The surface this binder covers is made of the target's N-terminal helix, another short helical stretch and several nearby loops, where acidic side chains mingle with hydrophobic ones. The target is a DUF4352 domain-containing protein from Bacillaceae, possibly a single domain of it, and the binder is a three-helix miniprotein of 63 residues.

Target: MSDEEFKKYKEVLNAVGSGDLPKFEQKEEIAFSDAAKGDTVIDDYGTYTIKKVTEPSNPTHETGSITFSLNKVLLATFKPNEESASFFDREELKLAVMLIESENNSEDTVSFHPFSTTVTTNTKGQYDAQTLLNKGESEHIGQVTQEFRTAFNLEDENLDEIKEMTFILDKPSKDSMSFGEEVKIDVTFD

Starting binder: SSKEKEMFKGLILAVFRFFVARGMKLPQEVKQAMNTLLNSDSKEEIVDALATIAENVKEAKKQ

Folding the sequences together gives this model.
């Protein structure tokens, strides 16, 4: 963050009456990684009700210097809380959530981009990730691991009818140059 | 950076709470600025978005 950006950031904080940097906090009893069908997950933006879960049988993939695992995919309904409601266009959203762990196998600084993923469905839908609800760090400084939560707004989908999804993950990058290959991952729900 | 985007998410929450506490809807200009904070890599766009949010918050405080 540049000095000018930080100065303006502080102006907003001061104007809203906060002297400290706000934190994003998960306020729920169950994390997404532990959630099963019928569970609820609660964060600072609202409540997720889990409708389907799958854990891909072949979770591990490679692209460039990145090894990553798509450990879990969840389908959920999401109800924004009162604080966030006017940011979302709906009282209830239909979401897909993918959980990824990644490792950079090189000594270079490499960015991996789950938040740039496109998903397609057996219902012939195509969706990009929802940026406010995403969590994770794309930058891998040397041989480190990162964790990602990536959410997709499925618009008017009937989650009961979603049986297959394809996640199309973008190439990693180094020095602003893409390398490796796009990775397509098919998942199925019961 | 992703650290910067996480800081912006915290800021966005604080702004949500500010407008709700005052019984006000989130202005469309502020919503657009928030999307810029989340999606833009341009320092100029980010600075302008933060300035827009600050102006709207300060104006709302006068009401």

All structures and binding effects here are computed predictions rather than measurements. Each mutant is built from, and compared with, the best binder so far, called the template.

## Positions 38 and 54

What does Leu38→Lys/Ala54→Ser do, given that Leu38 rests on target Thr131 and Leu132 while Ala54 grazes target Val12? Predicted binding is greatly reduced, and the template stays. No reliable complex emerges. Both mutations put polar groups beside hydrophobic surface, so either could be responsible.

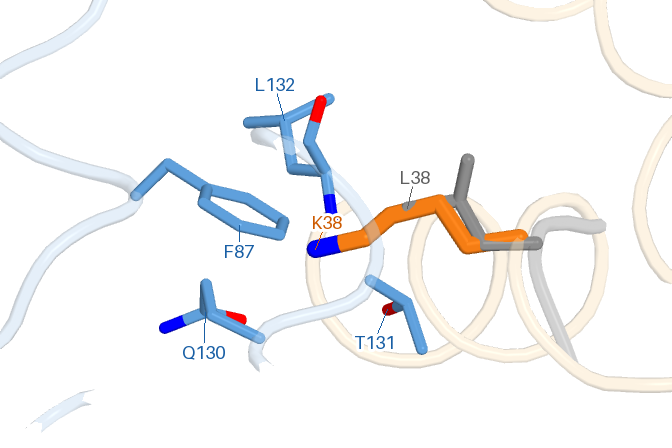
Leu38→Lys, overlaid on the template's pose near target Thr131 and Leu132, with the old side chain gray, the new one orange and target residues blue. Throughout, dashed lines are the polar contacts of just the one model drawn; the text follows the consensus of the predictions, so the two can differ.

## Positions 10, 16 and 18

In the first helix, Gly10 brushes target Pro22, Phe16 lies against target Tyr45, Glu83, Ser84, Phe87 and Leu132, and Phe18 meets target Val16. How does Gly10→Asn/Phe16→Trp/Phe18→Met fare? It is predicted to weaken binding severely and is dropped. Its placement on the target is uncertain. Tryptophan may overfill an enclosed site, although the other mutations remain suspects.

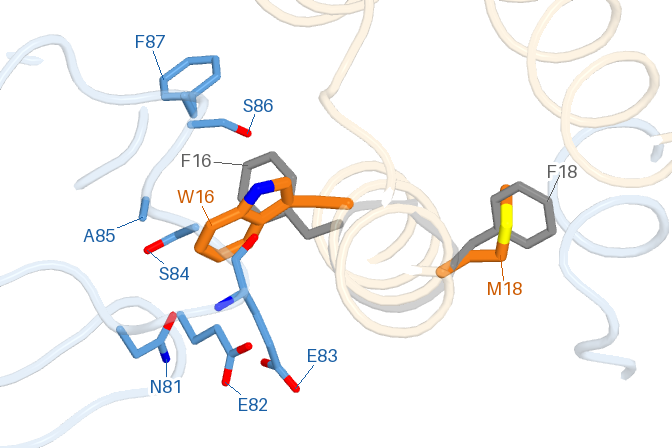
Phe16→Trp/Phe18→Met, overlaid on the template's pose, with target Asn81 through Phe87.

## Position 8

Phe8 leans on target Met1 and Tyr9. What follows from Phe8→Ile? Predicted binding is essentially unchanged, so the template stands. Isoleucine only skims those residues, suggesting that the ring's closer packing contributes little.

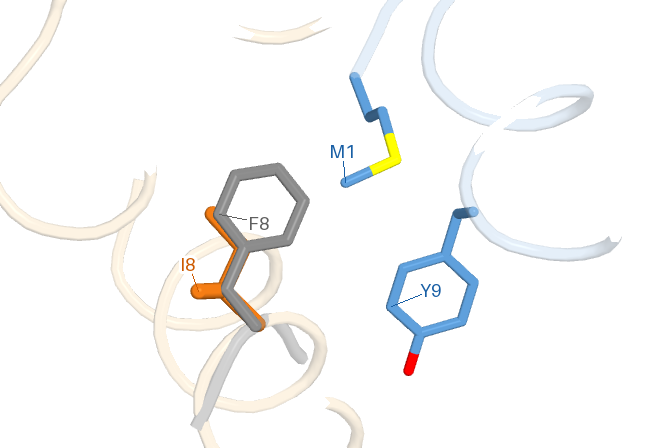
Phe8→Ile beside target Met1 and Tyr9.

## Positions 34 and 57

Met34, in the second helix, contacts target Phe87, and Val57, in the third, contacts target Ala15 and Val16. What comes of Met34→Phe/Val57→Phe? Predicted binding is sharply reduced, and neither mutation is kept. With no dependable structure, crowding by one or both rings is only a guess.

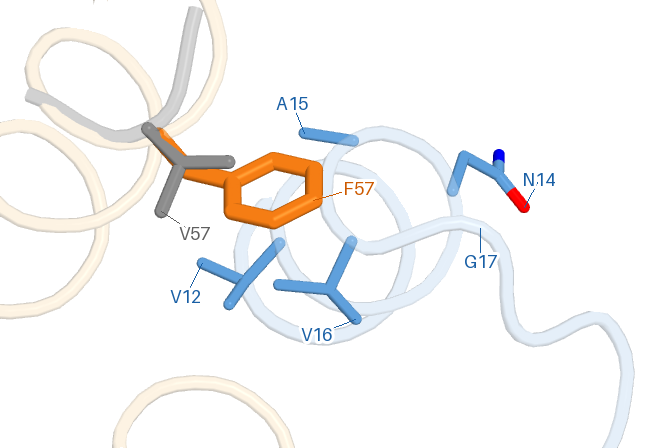
Val57→Phe, overlaid on the template's pose near target Ala15 and Val16.

## Position 20

What happens with Val20→His, where valine sits against target Glu82 and Glu83? Predicted binding is improved, and this mutant becomes the template. Histidine keeps both neighbors, while binder Arg17 gains contact with target Pro22. A polar ring that can donate hydrogen bonds probably suits this acidic patch better than valine does.

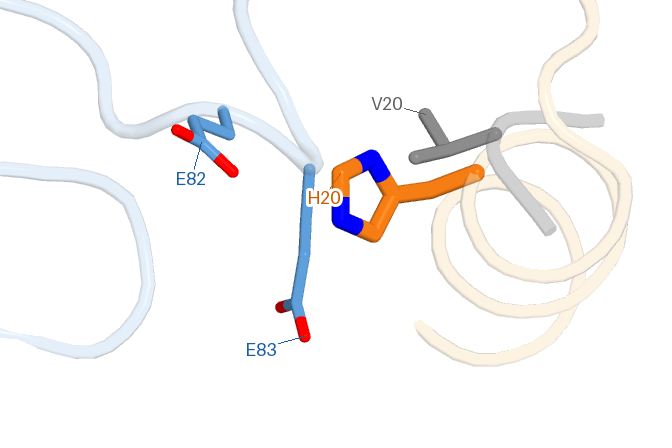
Val20→His beside target Glu82 and Glu83.

## Positions 43 and 50

In the third helix, Lys43 touches target Glu5, and Leu50 spans target Glu5, Lys8, Tyr9 and Val12. Where does Lys43→His/Leu50→Met lead? It leaves predicted binding about the same and is not adopted. His43 hydrogen-bonds to target Glu5, but Met50 loses target Val12, so gain and loss may cancel.

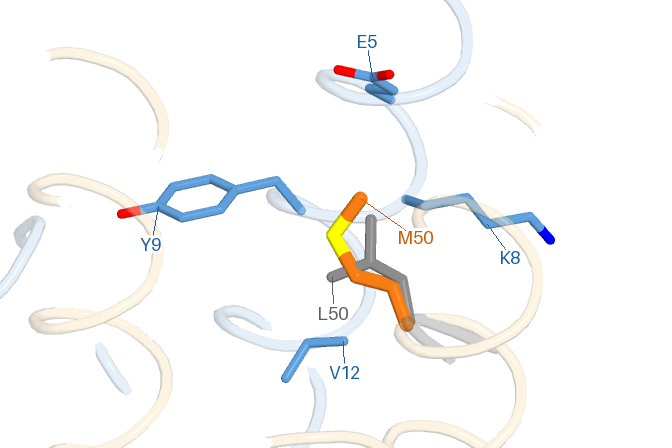
Leu50→Met with target Glu5, Lys8, Tyr9 and Val12.

## Position 50

And Leu50→Phe alone, replacing the leucine that spans those same target residues? Predicted binding is effectively unchanged, and leucine stays. The ring keeps target Lys8, Tyr9 and Val12 but gives up Glu5. This site apparently accepts several large hydrophobic shapes.

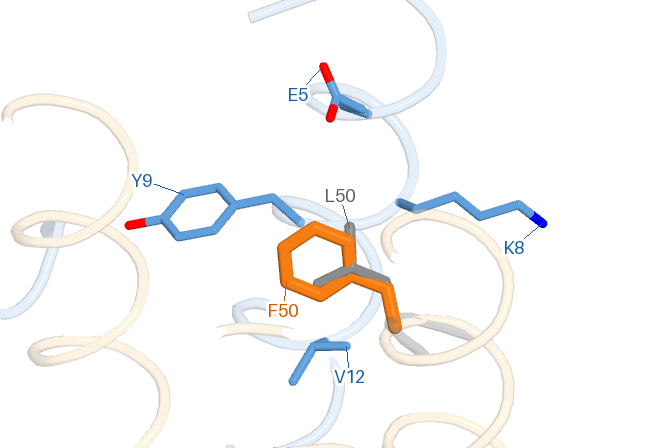
Leu50→Phe with target Glu5, Lys8, Tyr9 and Val12.

## Positions 4, 9 and 54

Glu4 touches target Met1, close to the like charge of target Glu5. Lys9 lies on target Leu132 and hydrogen-bonds to the backbone of target Asn134, while Ala54 now meets target Glu11 and Val12. What is the effect of Glu4→Asp/Lys9→Arg/Ala54→Thr? The combination is predicted to strengthen binding, and all three mutations enter the template.

Asp4 hydrogen-bonds to the backbone of target Met1 and is no longer close to target Glu5. Arg9 repeats lysine's contacts, and Thr54 touches the target only lightly. Less repulsion from the shorter acid is plausible, but no mutation can be credited alone.

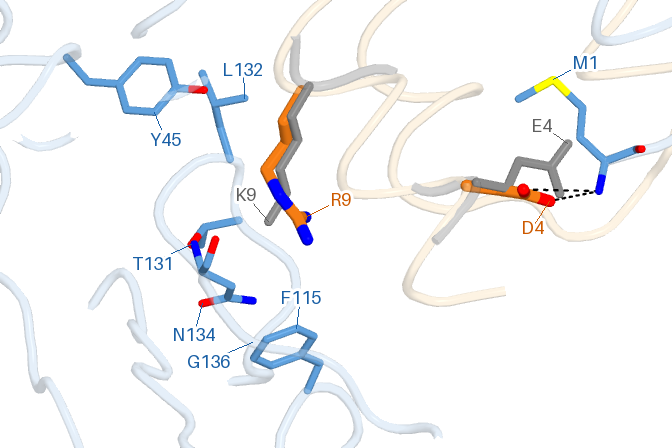
Glu4→Asp/Lys9→Arg with target residues including Met1, Leu132 and Asn134.

## Positions 9, 20 and 47

Arg9 engages target Leu132 and Asn134, His20 target Glu82 and Glu83, and Val47 target Glu4, Glu5 and Lys8. How does Arg9→Lys/His20→Pro/Val47→Ala compare? Predicted binding is much reduced, and the template is retained. Lys9 preserves arginine's contacts, but Pro20 has no stable partner and Ala47 reaches only target Lys8. Lost packing is a likely cause, and proline may also distort the helix.

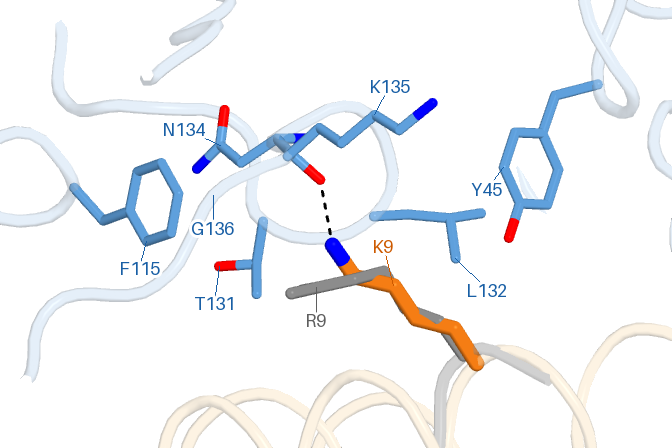
Arg9→Lys near target Leu132 and Asn134.

## Positions 3, 13 and 17

The backbone of Lys3 hydrogen-bonds to target Glu137, Leu13 nestles against target Asp44 and Tyr45, and Arg17 forms a salt bridge with target Glu83. What about Lys3→Glu/Leu13→Tyr/Arg17→Phe? This mutant is predicted to weaken binding drastically and is discarded. No trustworthy arrangement is found. Removing two positive charges and adding a negative one probably suits this acidic surface poorly, and tyrosine's bulk may contribute.

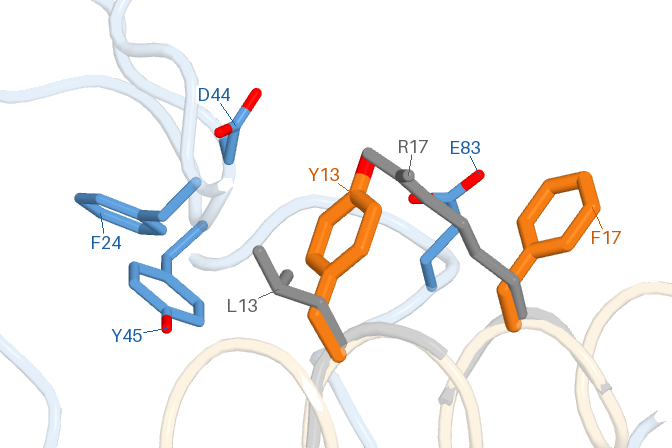
Leu13→Tyr/Arg17→Phe, overlaid on the template's pose near target Phe24, Asp44, Tyr45 and Glu83.

## Position 11

Leu11 fits against target Tyr9, Val12 and Leu13. What does Leu11→Tyr bring? Predicted binding is greatly reduced, so leucine remains. Tyrosine retains only target Leu13, and binder Asp4 and Phe8 also lose contacts. The long, polar-tipped ring seems to fit this hydrophobic patch badly and unsettle its neighbors.

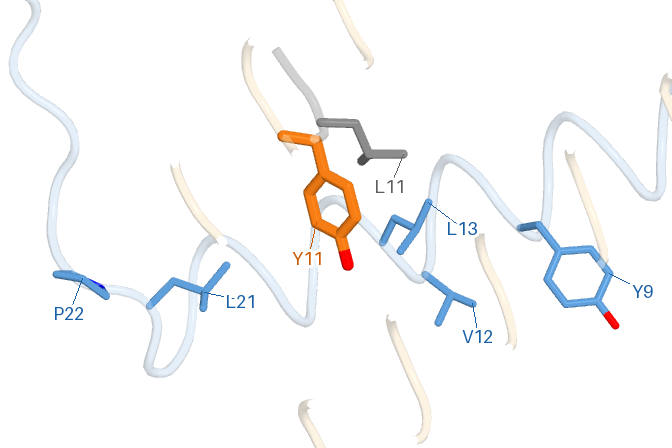
Leu11→Tyr with target residues including Tyr9, Val12 and Leu13.

## Position 54

Thr54 makes glancing contact with target Lys8, Glu11 and Val12. How does Thr54→Arg turn out? It is predicted to weaken binding, and threonine is kept. Arginine forms a salt bridge with target Glu11, but binder Ile53 loses target Val12. An exposed ion pair may not repay the lost hydrophobic packing.

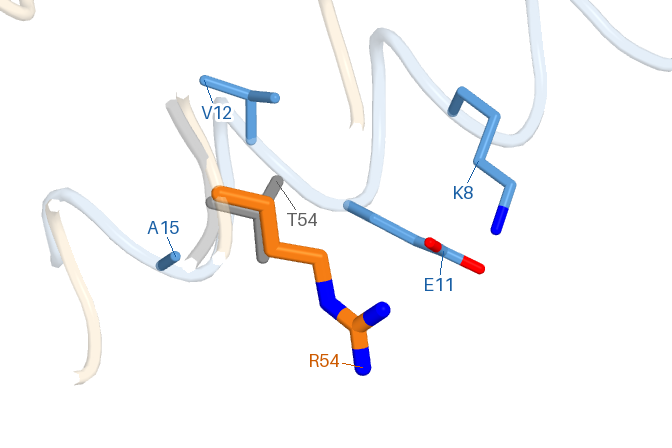
Thr54→Arg near target Lys8, Glu11, Val12 and Ala15.

## Position 16

What results from Phe16→Met, at the ring surrounded by target Tyr45, Glu83, Ser84, Phe87 and Leu132? Predicted binding is improved, making this the new template. Methionine keeps all those partners except Glu83. No added contact explains the gain, but a flexible side chain may settle more comfortably here, consistent with the earlier tryptophan-containing mutant.

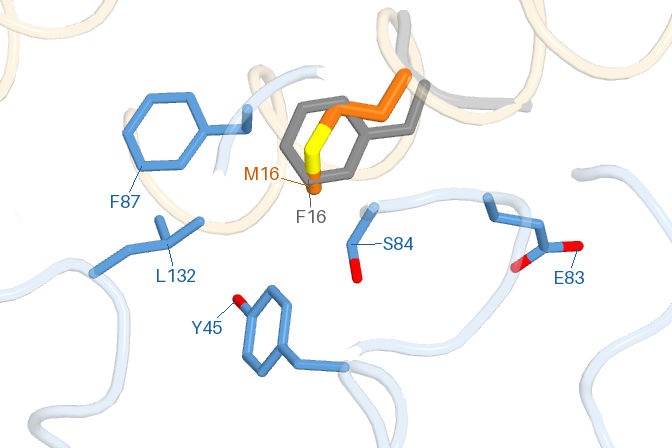
Phe16→Met among target Tyr45, Glu83, Ser84, Phe87 and Leu132.

## Positions 6, 17 and 50

Glu6 skims target Lys135 and Gly136. Arg17 now touches target Leu21 and pairs with target Asp44 and Glu83, while Leu50 covers target Lys8, Tyr9 and Val12. What does Glu6→Leu/Arg17→Ala/Leu50→Tyr do? Predicted binding is heavily reduced, and the template holds. Leu6 finds no lasting partner, Tyr50 keeps leucine's contacts, and Ala17 merely grazes target Glu83. The lost salt bridges are the likeliest cause, though not tested separately.

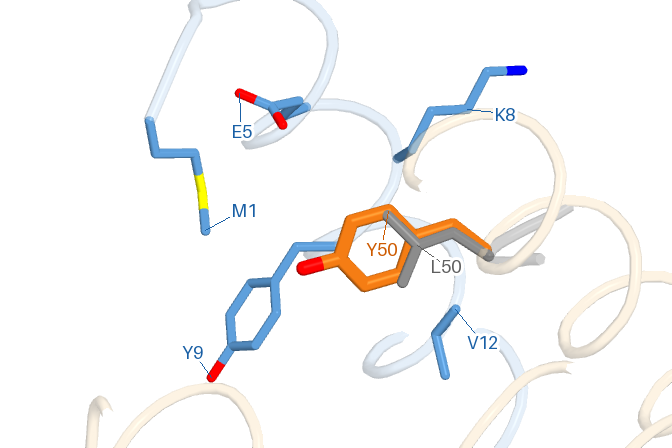
Leu50→Tyr with target residues including Lys8, Tyr9 and Val12.

## Positions 38 and 46

Leu38 rests on target Leu132, and Ile46 on target Glu5. What follows from Leu38→His/Ile46→His? The pair is predicted to strengthen binding and is carried forward. Both histidines preserve the packing and add hydrogen bonds, His38 to the backbone of target Thr131 and Asn134, and His46 to target Glu5. Either or both may account for the gain. Lysine at 38, in an earlier mutant, may have lacked the compact shape to serve both roles.

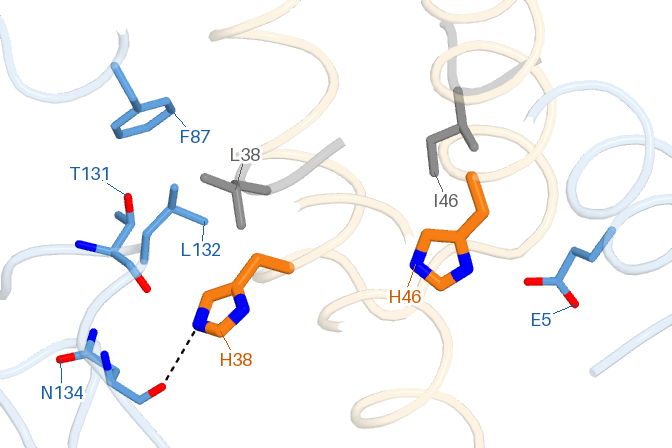
Leu38→His/Ile46→His with target Glu5, Thr131, Leu132 and Asn134.

## What the target wants

The best design carries Glu4→Asp/Lys9→Arg/Phe16→Met/Val20→His/Leu38→His/Ile46→His/Ala54→Thr. Its modelled interface is confident, and predicted binding is greatly improved over the start.

Final binder: SSKDKEMFRGLILAVMRFFHARGMKLPQEVKQAMNTLHNSDSKEEHVDALATITENVKEAKKQ

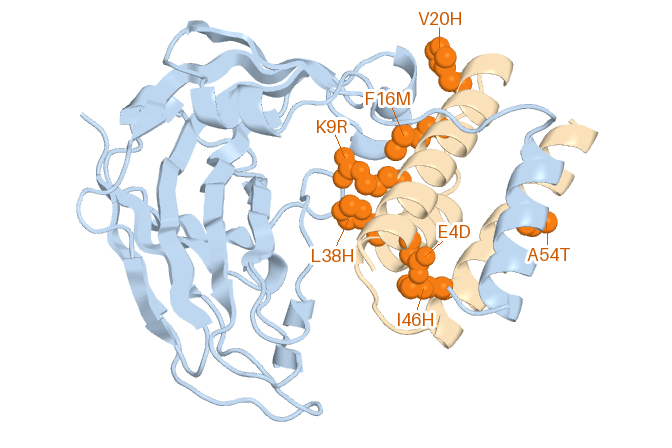
The final complex, with the target pale blue, the binder pale orange and side chains that differ from the start as orange spheres.

The predictions favor hydrophobic side chains of moderate size at the center: binder Leu11 against target Tyr9, Val12 and Leu13, and Met16 against target Tyr45 and Phe87. Binder Met34, Val47, Leu50 and Val57 extend this packing, and positions 8 and 50 tolerate other hydrophobic shapes.

Around that center, they favor polar groups that also pack: binder Arg17 at target Glu83, His20 beside target Glu82, and, as a pair, His38 on the target's Thr131–Asn134 loop and His46 at target Glu5. They disfavor tyrosine at binder position 11 and arginine at 54. On evidence from combined mutations only, they also argue against removing Arg17, placing proline at 20, or introducing bulky rings at 13, 16, 34 and 57.